The target was holo-[acyl-carrier-protein] synthase from Burkholderiales.

Target sequence: MMIYPAKPAGIAGIGVDLLRLDRIERVYARYGEKFVHRILGPQEINKFRLRSQRDPQRGIRFLATRFAAKEAFSKAIGLGMHSPMTWSRMQTLNEPGGKPCVQLSEPLASWYAERFGKAHISVTDETDTVAAFVVVEALDLAPKNLTEANL

Starting nanobody, numbered sequentially along the chain: EVQLLESGGGEVQPGGSLRLSCAASGFTFSSNAMSWYRQAPGKQREWVSYISSGGSTKYAESVKGRFTISRDNAKNTLYLQMSSLRAEDTAVYYCAKVVLIVTSRSVSPIPEVWGQGTLVTVKP

The two are predicted to dock like this:
């Protein structure tokens, strides 16, 4: 009997986005909540509001980081902002312990799961700029079980 | 409000079969991923199976080849066909509406809403 080893997962895509904070400030000043709801998903909106309550500038920084993350993710998966990718279908959230992770809604979630595996996301900001980096791994050709999701 | 109602549980002999149903309401069923979970007495709830909105499926190793998840979007109903049942399959089975969480370590369904559960007992 011949047994073939599973291929290692590799990088399937990378995306980078760099943007100036003042661009986001201007768009938000002009469009307000319409811009927020176009860009952010529900859990991100909750965080935006909490950050904004403490300091409006922290809210704007949060919005900019999520805008950059969504752009970087859209490039990493090869779609840009074309269907099934939309702004709100990809959320950057935090795992317990604070590490960033990605939540996907349908139909993007199904499209992604058929083509890619794990994702690595990093976001950083300076006084006037935000950068986001996303790496998506190839779908593992060997069967890979979904792990138990804790309740 | 989102509601998930499981049915089809009962007693069965080892090697037997059961089909579980989950009636869904309060959301656009066809646009959402769904999962089955189970909880044996004294144990933590564990993932059993997943089906995407597009019909792509995944299974826990312990049930692969024995259980089949399916959906009927016209009836807003999720199914779990169980066959070759074993004593260790005895559990309360839960339907769940889920979202996909992608991390650097895993791709996992996360429950948003749970059903009430339906008991499956495999006689010794």
């Amino acid at each position: 009997m011949m047994i073939y080893p599973a291929k290692p997962a590799g990088i399937a895509g990378i995306g980078v986005d760099l943007l100036r904070l003042d661009r986001i400030e201007r768009v938000y000043a002009r469009y307000g909540e319409k811009f927020v709801h176009r860009i952010l998903g529900p859990q991100e909106i909750n965080k935006f509001r909490l950050r904004s309550q403490r300091d409006p500038q922290r809210g704007i920084r949060f919005l900019a980081t999520r805008f950059a993350a969504k752009e970087a993710f859209s490039k990493a998966i090869g779609l840009g902002m074309h269907s099934p990718m939309t702004w709100s279908r990809m959320q950057t959230l935090n795992e317990p312990g604070g590490k960033p992770c990605v939540q996907l809604s349908e139909p993007l979630a199904s499209w992604y799961a058929e083509r890619f595996g794990k994702a690595h996301i990093s976001v950083t900001d300076e006084t006037d700029t935000v950068a986001a980096f996303v790496v998506v791994e190839a779908l593992d050709l060997a069967p890979k079980n979904l792990t138990e999701a804790n309740l | 409000e989102v509601q998930l109602l499981e049915s089809g549980g009962g007693e069965v002999q080892p090697g037997g079969s059961l089909r579980l149903s989950c009636a869904a309401s309060g959301f656009t069923f066809s646009s959402n991923a769904m999962s089955w979970y189970r909880q044996a007495p004294g144990k933590q709830r564990e993932w059993v199976s997943y089906i995407s909105s597009g019909g792509s499926t995944k299974y826990a190793e312990s049930v692969k080849g024995r259980f089949t998840i399916s959906r009927d979007n016209a009836k807003n109903t999720l199914y779990l066909q169980m066959s070759s049942l074993r004593a260790e399959d005895t559990a309360v089975y839960y339907c769940a509406k889920v979202v996909l969480i992608v991390t650097s370590r895993s791709v996992s369904p996360i429950p948003e809403v749970w059903g009430q559960g339906t008991l499956v007992t495999v006689k010794p």

All structures and binding effects described here were computed, not measured.

## Mutant 1: L100G

L100G removed a CDR3 side chain that lay against target Leu104 and Ala109, at a position whose backbone hydrogen-bonded to that of Leu104. The mutant was predicted to be strongly affinity-lowering, so the starting design remained the running best. No reliable complex emerged, suggesting that the leucine served as a hydrophobic anchor.

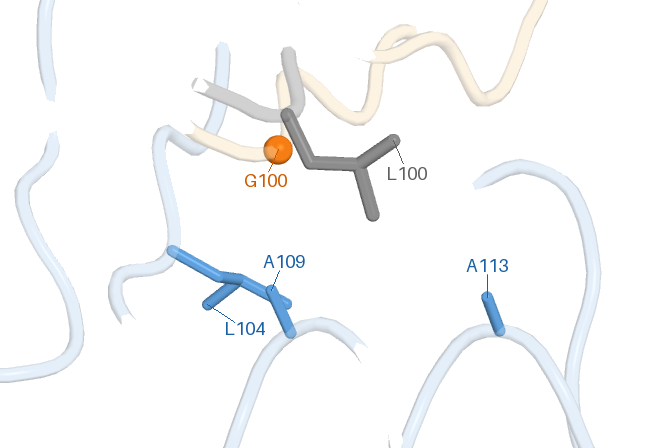
L100G near target Leu104, Ala109 and Ala113, with the old side chain gray, the new orange and target residues blue. These views use one predicted model apiece and draw its polar contacts as dashes; the text goes by what most predictions agree on, which may be fewer bonds.

## Mutant 2: S106G

S106G replaced a CDR3 serine that only grazed target Lys118. It was a predicted upgrade to binding and became the running best. Gly106 brushed target Lys118 and Asn150, while binder Trp47, Tyr50 and Val102 gained contacts with target Ala149, Leu151 and Leu104, respectively. Glycine's backbone freedom may have let the loop settle better.

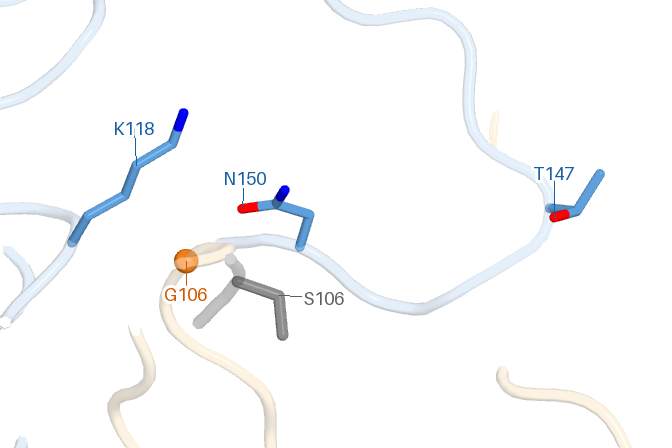
S106G near target Lys118, Thr147 and Asn150.

## Mutant 3: S104T and R105Y

S104T altered a serine that touched target His120 and hydrogen-bonded to Lys99 and the Ala119 backbone; R105Y replaced an arginine salt-bridged to target Glu95. The predicted effect on binding was negative, and neither was kept. Thr104 preserved the serine's contacts, whereas Tyr105 exchanged the salt bridge for a backbone hydrogen bond to target Asn150. Losing the charge pair was a plausible cause, though neither replacement was tested alone.

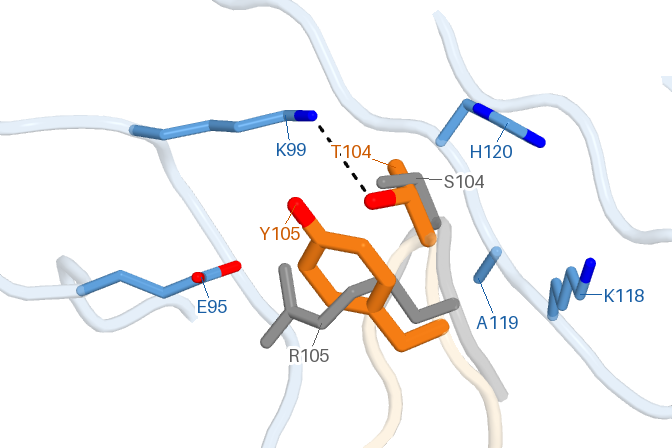
S104T and R105Y near target Glu95, Lys99, Ala119 and His120.

## Mutant 4: S104Q

S104Q lengthened the side chain beside target Lys99, Ala119 and His120. The mutant was predicted to preserve affinity and was not adopted. Gln104 retained the Ala119 backbone bond and His120 contact but lost the Lys99 bond, and binder Ser53 lost its bond to target Ser110. Those lost bonds apparently contributed little.

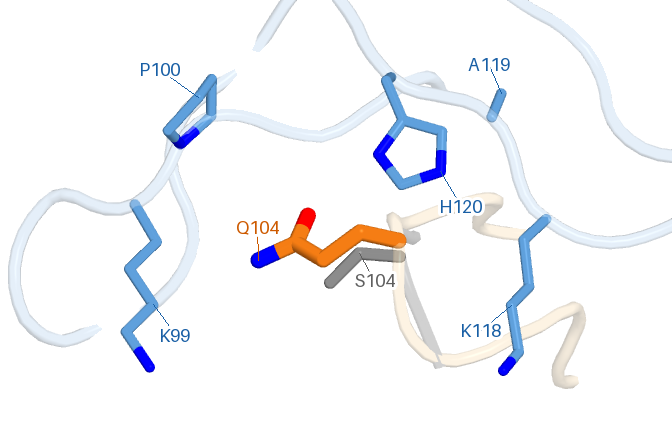
S104Q near target Lys99, Ala119 and His120.

## Mutant 5: S53G

S53G removed a CDR2 serine hydrogen-bonded to target Glu106 and Ser110. It was a neutral replacement for predicted binding, and the running best stood. Gly53 bonded to Ser110 through its backbone, while binder Ser56 and Val107 gained hydrogen bonds to target Glu114 and Asn150, perhaps offsetting the loss at Glu106.

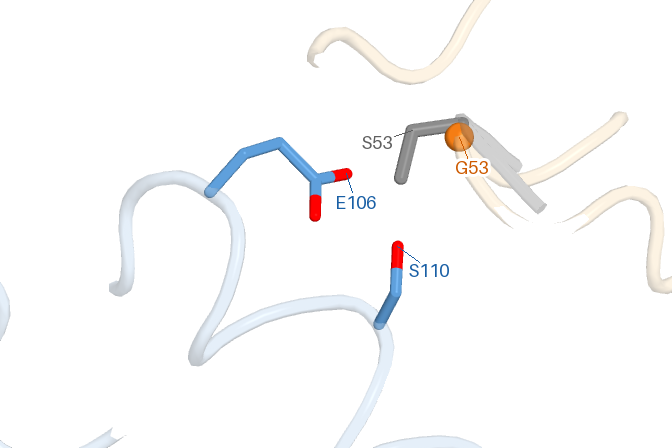
S53G near target Glu106 and Ser110.

## Mutant 6: S108P

S108P replaced a CDR3 serine hydrogen-bonded to the backbone of target Ala149. Its computed effect on binding was negative, so serine stayed. Pro108 found no stable partner, the nanobody shifted, and its Trp47, Tyr50 and Lys58 lost contacts with target Ala149 or Leu151. Proline lacks a hydroxyl and restricts the backbone, and either could have mattered.

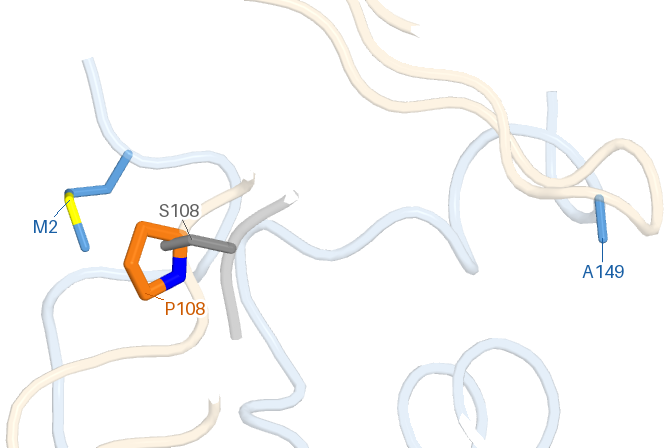
S108P near target Met2 and Ala149.

## Mutant 7: L100S and V107A

L100S and V107A shortened two hydrophobic CDR3 residues. Leu100 had touched target Ala109 and Leu151 and paired with the Leu104 backbone; Val107 had touched target Gly117 and Leu151, pairing with the latter's backbone. The mutant was predicted to lower affinity sharply and was discarded. It could not be placed reliably on the target. Losing the leucine may have sufficed, as in L100G, although V107A could have contributed.

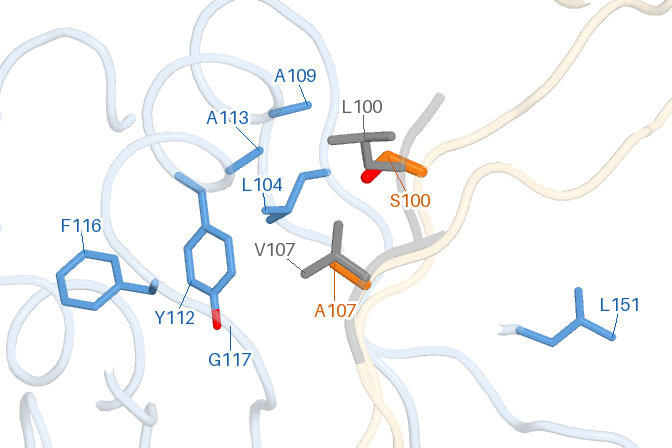
L100S and V107A near target Leu104, Ala109, Gly117 and Leu151.

## Mutant 8: L100R and S104E

L100R put a positive charge where leucine met target Leu104, Ala109 and Leu151, and S104E put a negative one where serine met target Lys99, Ala119 and His120. The pair was a large downgrade to predicted binding and was dropped. No dependable complex resulted. Burying arginine in a nonpolar site would probably be costly, but its share was not isolated.

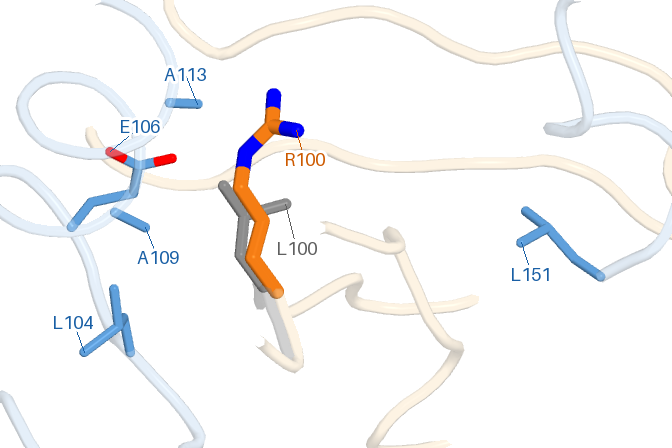
L100R near target Leu104, Ala109 and Leu151.

## Mutant 9: V107P and P109W

V107P and P109W changed CDR3 where Val107 met target Gly117 and Leu151, and Pro109 met target Ala149 and Leu151. The predicted effect on binding was positive, and both joined S106G in the running best. Pro107 stayed against Gly117, and Trp109 reached target Ala109. The nanobody shifted, separating its Trp47, Tyr50 and Ser53 from their partners, target Ala149, Leu151 and Ser110. A stiffer loop, a broad aromatic surface or both may have outweighed those losses.

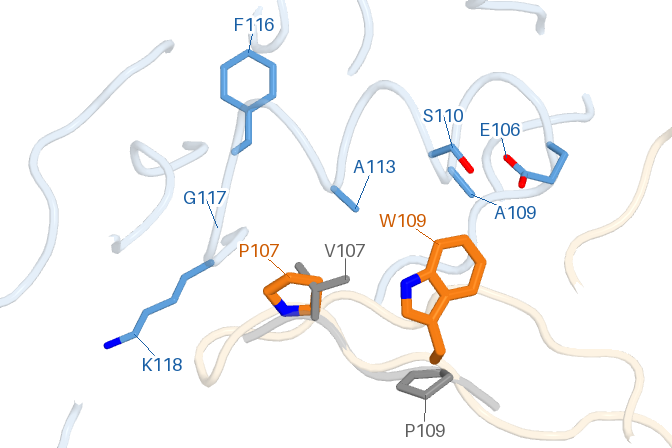
V107P and P109W near target Ala109, Ser110, Ala113 and Gly117.

## Mutant 10: S104Q

S104Q recurred in the new running best, where Ser104 hydrogen-bonded to target Lys99 and Ala119. The mutant was again predicted to be affinity-preserving and was not kept. Gln104 lost the Lys99 bond, touched target His120 and maintained the Ala119 pairing, suggesting that the backbone mattered more here than the hydroxyl.

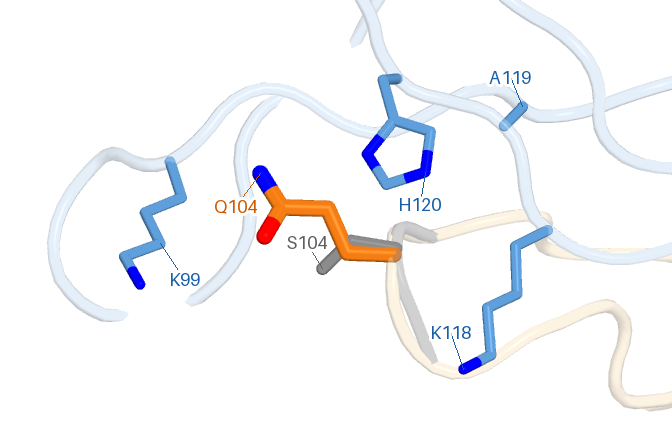
S104Q beside target Lys99, Lys118, Ala119 and His120.

## Mutant 11: T103E

T103E replaced a CDR3 threonine whose backbone paired with target Ala119. It was a predicted downgrade to binding and was set aside. The pairing survived, but Glu103 lay near target Glu95, which lost its salt bridge to binder Arg105. Repulsion between the carboxylates was a likely cause, perhaps compounded by the longer side chain.

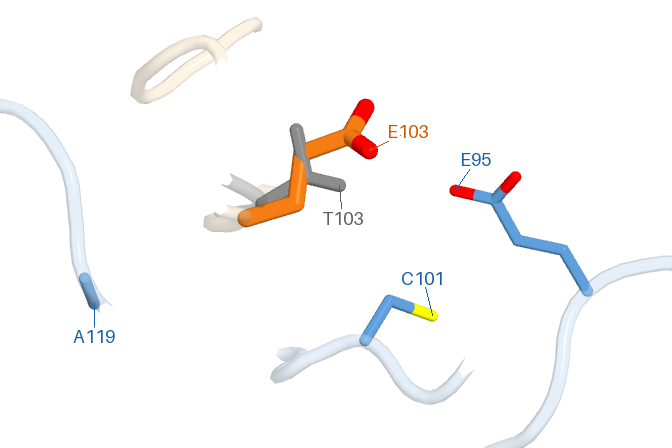
T103E near target Glu95, Cys101 and Ala119.

## Mutant 12: S53M and T103F

S53M and T103F enlarged residues that hydrogen-bonded through their backbones to target Glu106 and Ala119, respectively. The modelled effect on binding was negative, and neither was retained. Met53 touched target Glu106 and Pro107, and Phe103 touched target Glu95, but both backbone bonds disappeared, as did those from binder Ser104 to target Lys99 and Ala119. The bulky ring may have pried the loop away, although methionine could have shared the blame.

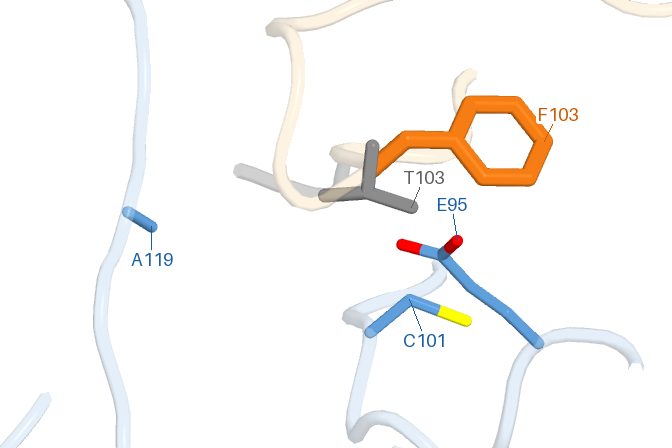
T103F near target Glu95, Cys101 and Ala119.

## Mutant 13: V102W

V102W replaced a CDR3 valine that nestled against target Tyr112 and Ala119 and paired with the backbone of the target's own Val102. The mutant was predicted to be strongly affinity-lowering and was discarded. No credible bound arrangement was found, probably because tryptophan could not fit a space suited to valine.

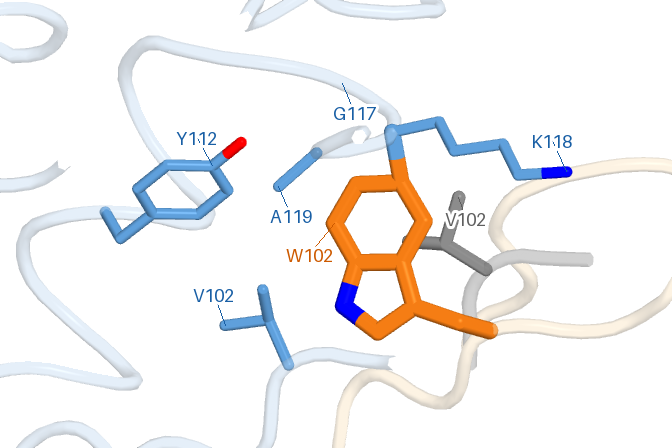
V102W near target Val102, Tyr112 and Ala119, with the old binder laid onto the new pose.

## Mutant 14: I101F and P107T

I101F and P107T changed CDR3 residues resting on target Gln103 and Gly117, respectively. The pair was a downgrade to predicted binding, leaving the running best unchanged. Phe101 met target Glu95 and Cys101 instead, Thr107 still touched Gly117, and binder Leu100 gained contact with target Ala113. The cost could have come from leaving Gln103 or from losing proline's rigidity.

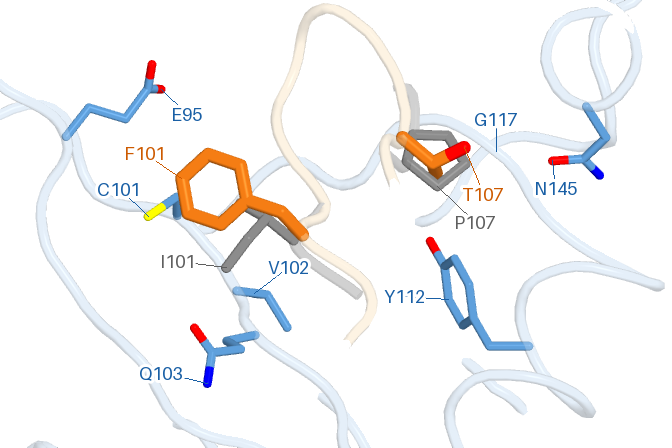
I101F and P107T near target Glu95, Cys101, Gln103 and Gly117.

## Mutant 15: L100W

L100W enlarged the leucine seated against target Leu104 and Ala109. Its predicted effect on binding was strongly negative, and leucine stayed. Once more, no reliable complex emerged. Since tryptophan is also hydrophobic, the site apparently required leucine's size and shape as well as its nonpolar character.

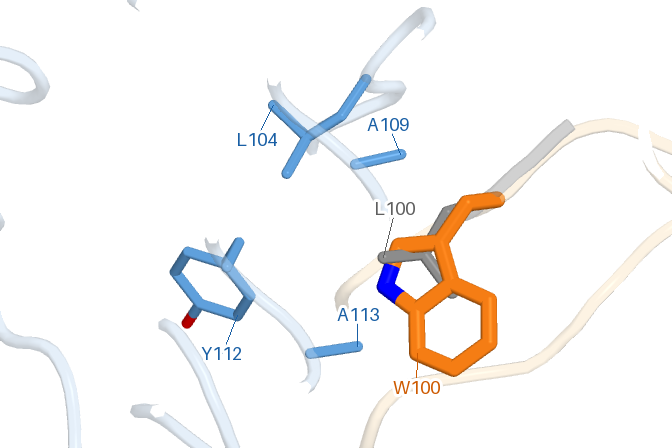
L100W near target Leu104, Ala109, Tyr112 and Ala113.

## Mutant 16: Y50R

Y50R replaced a CDR2 tyrosine hydrogen-bonded to target Ser110. The mutant was predicted to be affinity-enhancing and became the running best. Arg50 formed a salt bridge with target Glu148. In the nanobody framework, Arg45 paired with the backbone of target Leu151, while Trp47 touched Glu148 and made a backbone hydrogen bond to target Asn150. The new charge pair probably helped hold the target's C-terminal tail against the framework.

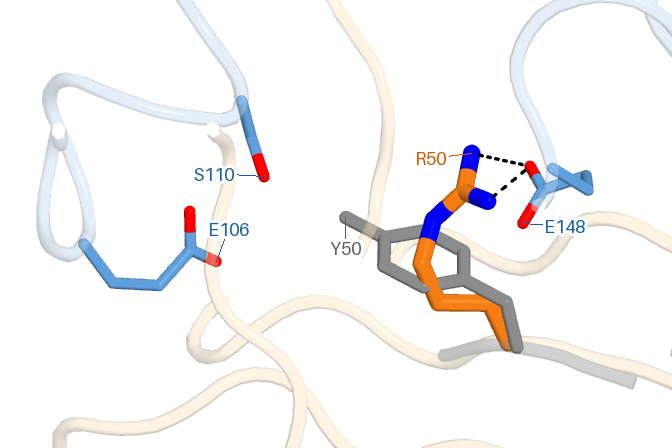
Y50R near target Glu106, Ser110 and Glu148.

## The final design

The best design overall carried Y50R, S106G, V107P and P109W, and its predicted binding was far better than that of the starting nanobody.

Final sequence: EVQLLESGGGEVQPGGSLRLSCAASGFTFSSNAMSWYRQAPGKQREWVSRISSGGSTKYAESVKGRFTISRDNAKNTLYLQMSSLRAEDTAVYYCAKVVLIVTSRGPSWIPEVWGQGTLVTVKP

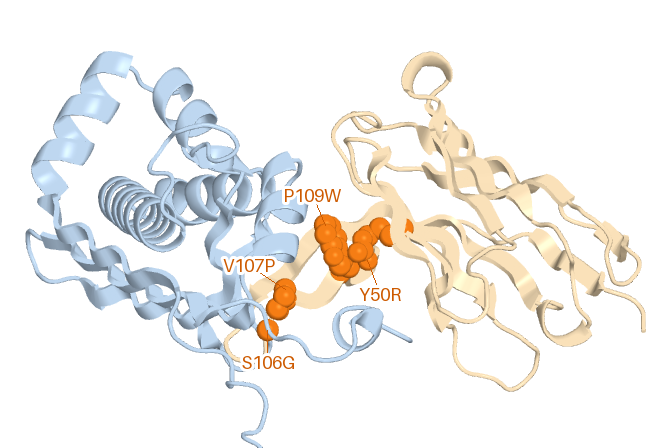
The final complex, with the target pale blue, the binder pale orange and side chains differing from the start as orange spheres.

The predictions favored a CDR3 that paired its backbone with target strand residues Val102, Leu104 and Ala119 and carried closely fitting aliphatic side chains: leucine at binder position 100 and valine at 102. They also favored a small, uncharged Thr103 beside target Glu95, and serine over proline at 108. Binder Ile101 against target Gln103 and binder Arg105 opposite Glu95 appeared useful, though each was changed only in a double mutant. Binder position 104 tolerated glutamine, and 53 tolerated glycine.

Predicted gains came from glycine at binder position 106, proline and tryptophan together at 107 and 109, and arginine at 50 facing target Glu148. The predictions argued against shrinking, enlarging or charging the binder's Leu100, crowding its positions 102 and probably 103, and placing an acidic side chain beside target Glu95.